Side-chain substitutions in a minibinder against a cupin domain

The target is a cupin domain-containing protein from Alphaproteobacteria.

Target sequence: MEFRRRTLDKGAAIGPHRIDHDEVYQVVTGEGEVTSDGVTRRVGAGTTVYLYSGASVGIAQRGTRPLALVVAYPLAAPVR

Starting binder: QVEDEFLFSLVGINELIKKAQDNAEIKSELEEVKKKFKELSKEFQNLNDPEKFINFKKKFKEAAKKFIEIVKKIRKEFFKDFFKQ

All structures are modelled, and every statement about binding is a prediction drawn from them rather than a measurement.

The first mutant carries G12E, F56Y, I68M and V71I. Strand residue G12 grazes the target, while the helical F56, I68 and V71 contact target F3/V70, V24/Y50 and Y50/Y52, respectively. Calculations indicate that the set favors complex formation, and it becomes the baseline. E12 forms a salt bridge with target R41, and the longer M68 also reaches target D22, E23 and P74. Either could help, although Y56 and I71 cover less than their predecessors.

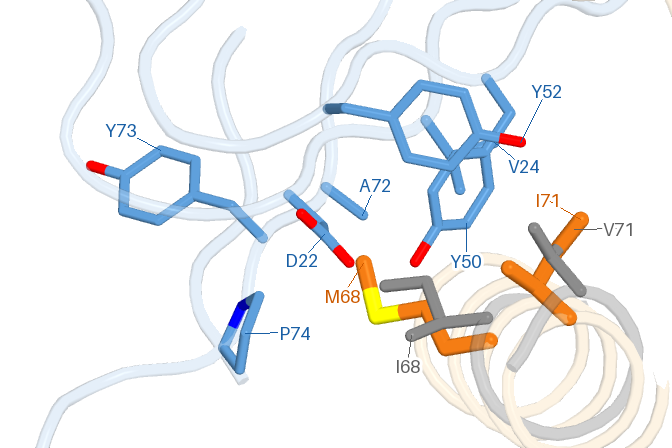
I68M and V71I near target V24, Y50 and P74, with old side chains gray, new ones orange and target residues blue. Dashes in these pictures mark polar contacts in a single prediction; the discussion ignores those that don't recur across predictions.

E12Q, F44L, Q45F and A64Q alter the E12 salt bridge, F44 packing against target R5, V28 and V70, a Q45 hydrogen bond to the target V28 backbone, and the A64 contact with target V24. Predicted recognition is far poorer than in the baseline. No reliable placement emerges, so lost polar contacts, reduced aromatic packing and crowding at position 64 all remain possible causes.

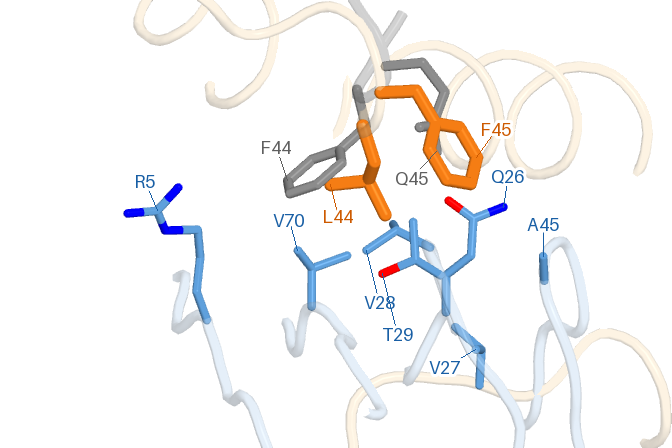
F44L and Q45F, overlaid on the baseline pose, near target R5, V28 and V70.

V11Y, Y56W, F60M and I71W replace residues touching target Y50/Y52, F3, F3/Q26/V70/A72 and Y50, respectively. The combination severely impairs modelled binding. The binder's position is uncertain, but three enlarged side chains may be more than the interface can accommodate.

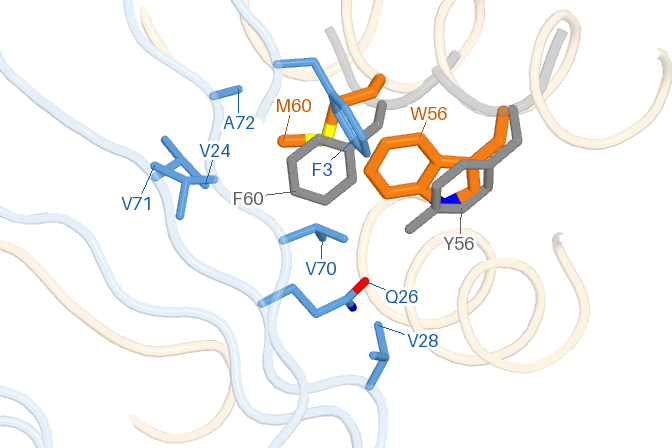
F60M and Y56W, overlaid on the baseline pose, near target F3, V70 and A72.

F8K, K38D and S41Q change residues that only brush the target, F8 at Y52 and the other two around Q26. This mutant plausibly binds better in the model and becomes the baseline. K8 and D38 remain peripheral, whereas Q41 lies against target Q26 and G46 and hydrogen-bonds to the target V28 backbone. The longer reach of glutamine is the likeliest explanation.

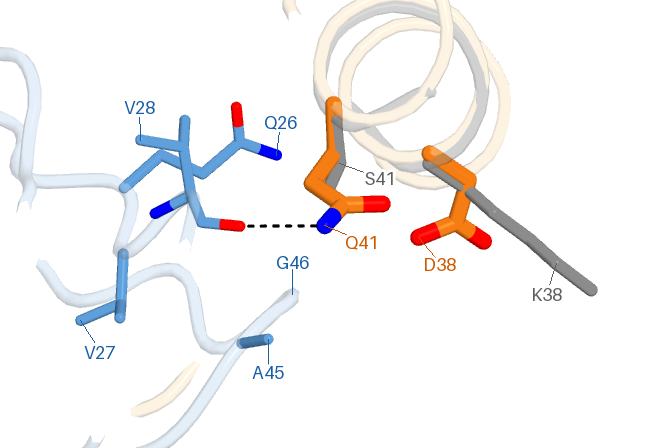
S41Q and K38D near target Q26, V28 and G46.

F6V, E12S and F37Y affect a marginal contact with target Y52, packing on target R41/V49, and packing on target V24/T48. Predicted binding is diminished. Y37 preserves the phenylalanine's contacts and V6 stays marginal, but S12 appears too short to cover target R41 and V49, which may account for the decline.

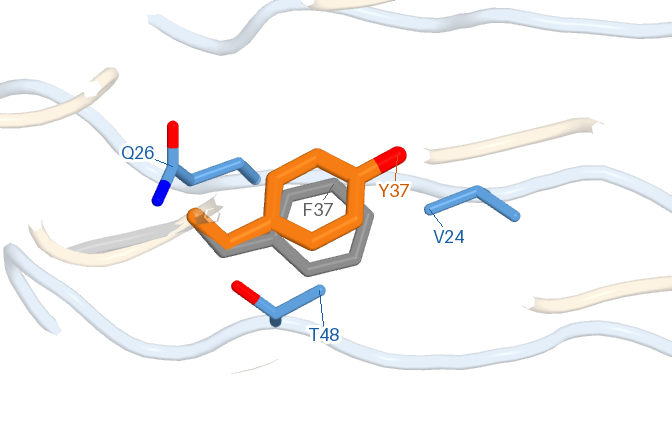
F37Y near target V24, Q26 and T48.

The next mutant has L10V, R75E and K76R. L10 rests on target V34, S36, R41, V49 and L51, R75 skims target Y52, and K76 has no persistent partner. Calculations indicate little effect on complex formation, and the baseline stands. V10 keeps all but target V34, and the other positions remain largely unengaged, suggesting that leucine's full length is dispensable.

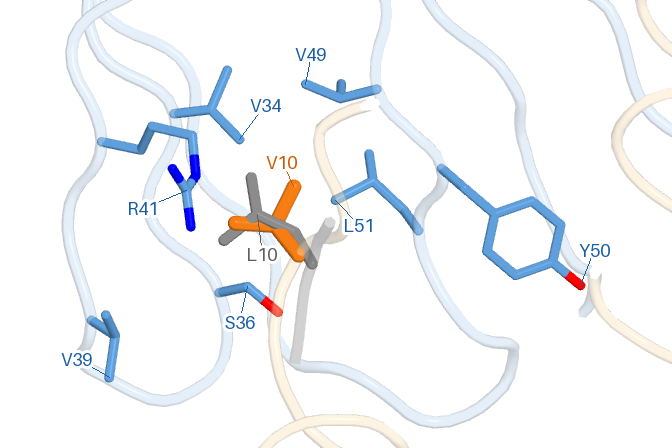
L10V near target V34, R41, V49 and L51.

K61M, K72Y and R75E follow, with K61 lying on target M1 and F3, K72 unengaged and R75 still marginal. Predicted recognition improves, making this the baseline. M61 adds target E2, Y72 lightly touches the region around target R80, and E75 pairs with that arginine. Methionine may suit the nonpolar M1/F3 surface better than lysine. R75E brought no evident gain in the preceding mutant, so any benefit probably depends on its companions.

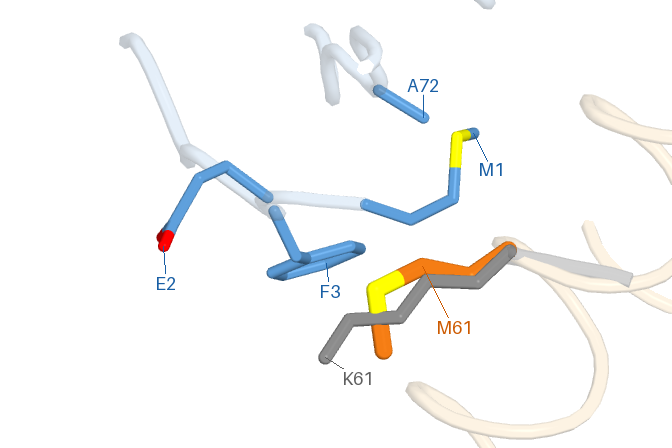
K61M near target M1, E2 and F3.

E12K, Q41N and E75K replace residues engaging target R41/V49, Q26/V28/G46 and R80, respectively. Together they impair modelled binding. K12 gains a hydrogen bond to the target R42 backbone but brings positive charge beside target R41, and K75 forfeits the salt bridge. N41 finds different hydrogen bonds while covering less surface. Charge mismatch is a reasonable, unisolated explanation.

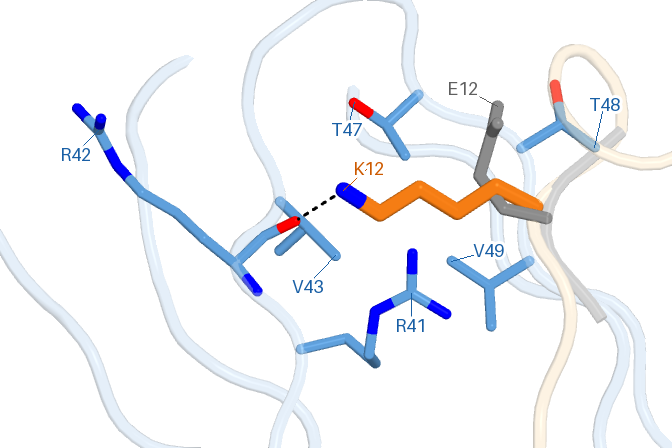
E12K near target R41, R42 and T47.

F60M, M68R and E75V alter F60 packing around target F3, V70 and A72, the broad M68 contact around target V24 and Y50, and the salt bridge to target R80. Binding is predicted to be about the same, and the set is not retained. M60 loses target V70 and V75 disengages, but R68 pairs with target D22, perhaps compensating.

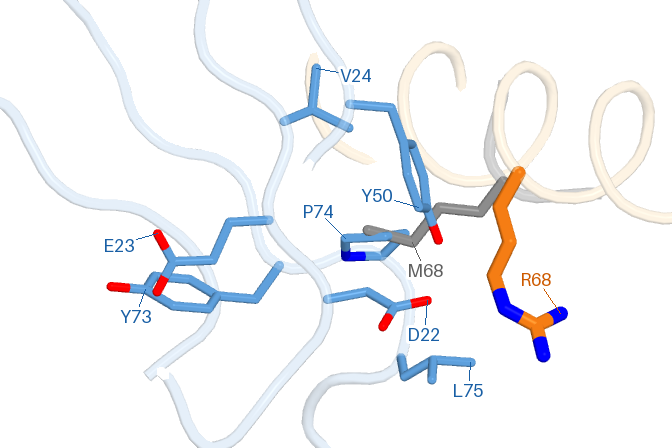
M68R near target D22, Y50 and P74.

I13E, A64S and E75T change a residue backbone-paired with target T48, the alanine facing target V24, and the partner of target R80. Predicted binding is weakened. E13 and S64 keep their contacts, while T75 loses its own. Because the preceding mutant tolerates that loss, added polarity at 13 or 64 may matter more, though the contacts do not settle this.

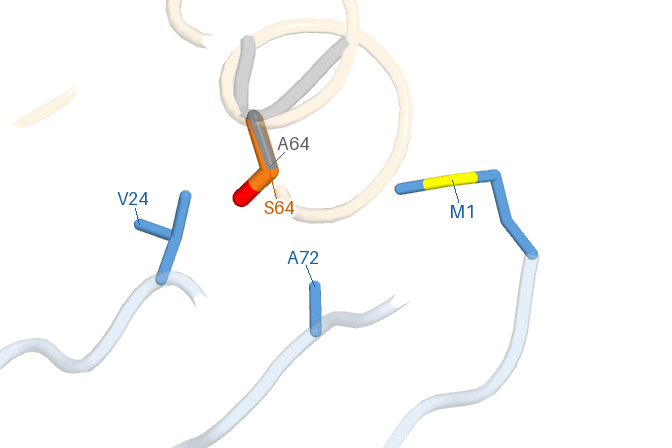
A64S near target M1, V24 and A72.

V11Y, F44D, Y56A and A64L replace residues contacting target Y50/Y52, R5/V28/V70, F3 and V24, respectively. Calculations indicate that they strongly disfavor complex formation. D44 retains only target V28 and A56 nearly leaves target F3, so lost aromatic packing is a likely cost. Y11 keeps its contacts, while L64 extends to target A72 and Y73 and may crowd binder M68, which loses target M1 and V24.

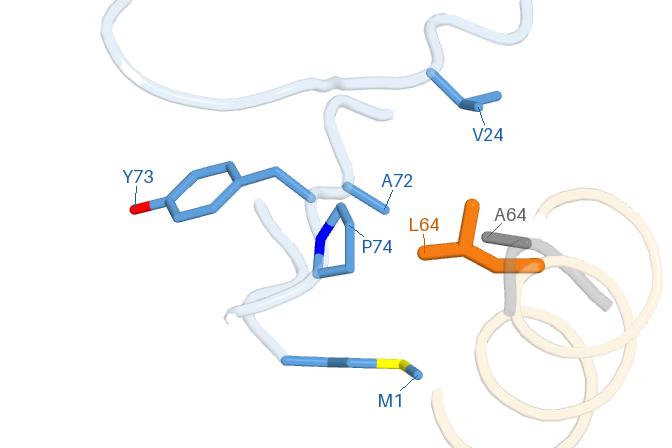
A64L near target V24, A72 and Y73.

S9Y, E12Y, Q41V and F60L involve a loop serine grazing target Y52 and the residues on target R41/V49, Q26/V28/G46 and F3/Q26/V70/A72. Predicted recognition is poorer than in the baseline. Both tyrosines add contacts, Y9 at target S36/D37 and Y12 at target R42/T47. However, V41 cannot make glutamine's hydrogen bond and L60 loses target Q26 and A72, which may outweigh those gains.

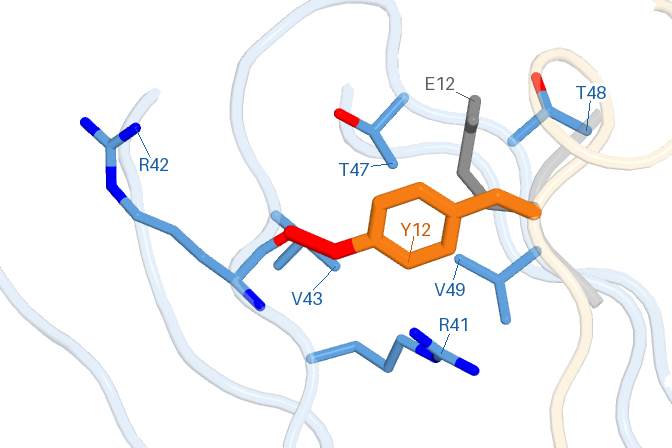
E12Y near target R41, T47 and V49.

L10V, V11I and E75D modify the strand residues at target V49/L51 and Y50/Y52, along with the salt bridge to target R80. Modelled binding barely moves, so the baseline is kept. V10 retains most packing, I11 adds packing on target Y50, and D75 hydrogen-bonds to target Y52 instead. These conservative changes seem to exchange comparable contacts.

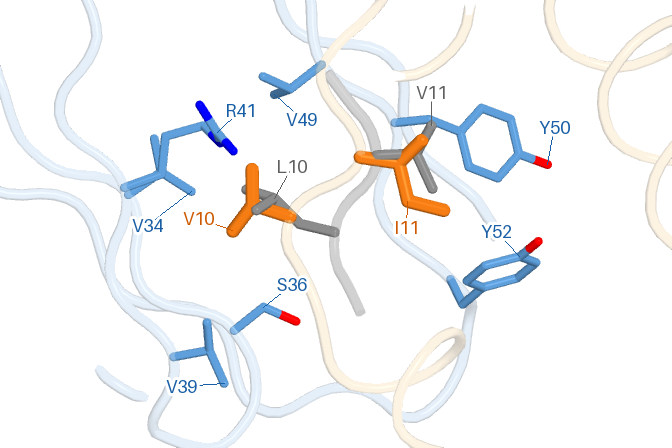
L10V and V11I near target V49, Y50 and Y52.

F6R, L10E and F67I change the slight contact with target Y52, the leucine beside target R41, and packing on target V24, T48 and Y50. The model suggests about equal binding, and the baseline again stands. R6 disengages and I67 keeps only target Y50, but E10 forms a salt bridge with target R41 that may offset these losses.

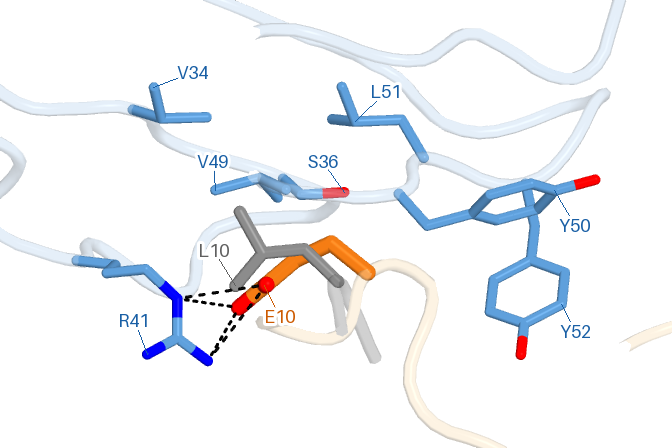
L10E near target S36, R41 and L51.

F6Y, F60R and A64L replace residues at target Y52, F3/Q26/V70/A72 and V24. Predicted binding is sharply diminished. With no dependable model of the complex, a charge in the largely nonpolar site at 60 and excess bulk at 64 are only candidate causes.

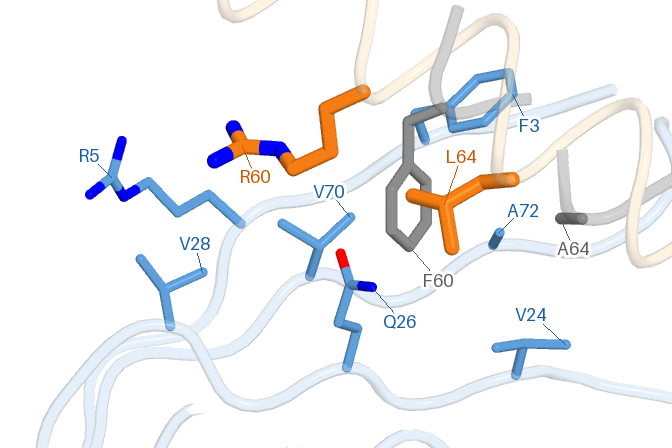
F60R and A64L near target F3, V24, V70 and A72.

S9G, L10S and V11I alter the serine skimming target Y52, the leucine spanning target S36, R41 and L51, and the valine backbone-paired with target Y50. Calculations indicate that they favor complex formation, and this becomes the baseline. G9 makes a backbone hydrogen bond with target Y52, S10 hydrogen-bonds to target S36 and R41, and I11 preserves valine's contacts. Glycine's flexibility and serine's hydroxyl may together help seat the strand.

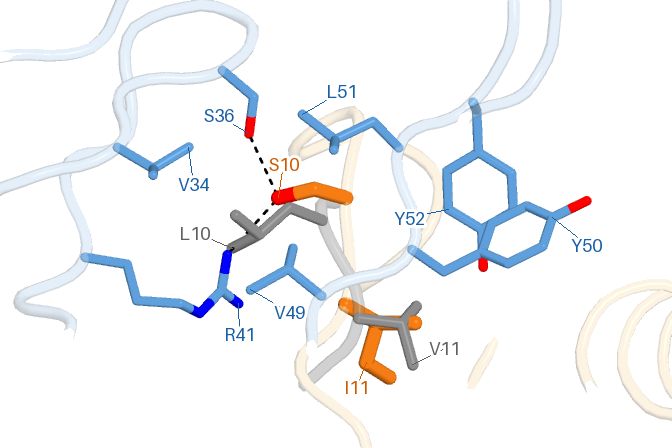
L10S and V11I near target S36, R41, Y50 and Y52.

This last mutant is the best overall, with a confidently modelled interface and far better predicted binding than the starting design.

Final binder: QVEDEFLKGSIEINELIKKAQDNAEIKSELEEVKKKFDELQKEFQNLNDPEKFINYKKKFMEAAKKFMEIIYKIEKEFFKDFFKQ

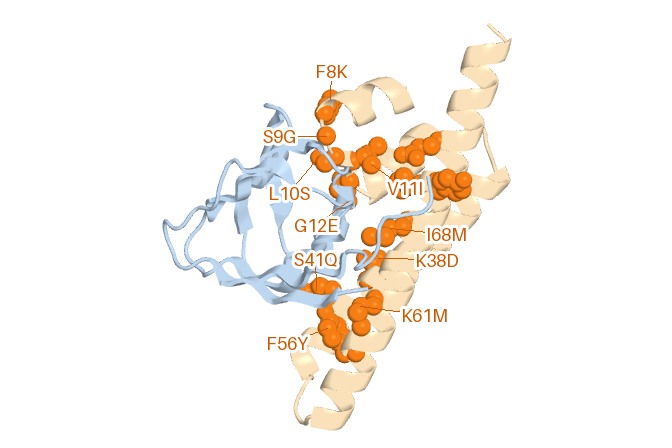
The final complex, with the target pale blue, the binder pale orange and substituted side chains as orange spheres.

The predictions favor a binder whose backbone at 9, 11 and 13 pairs with target Y52, Y50 and T48. Glycine suits 9, serine suits the permissive position 10, and valine or isoleucine suits 11. Glutamates at 12 and 15 complement target R41. On the helices, they favor glutamine at 41 reaching the target V28 backbone, aromatics at 44, 56 and 60 covering target F3 and V70, and phenylalanines at 37 and 67 over target V24 and T48. Alanine fits at 64 and methionine at 61 and 68, while position 75 accepts varied residues.

Changes to avoid are bulk at 11 or 64, replacement of E12, a shorter side chain at 41, loss of the ring at 44 or 56, and charge at 60. Each appears only in mutants with weaker predicted binding, although always alongside other substitutions.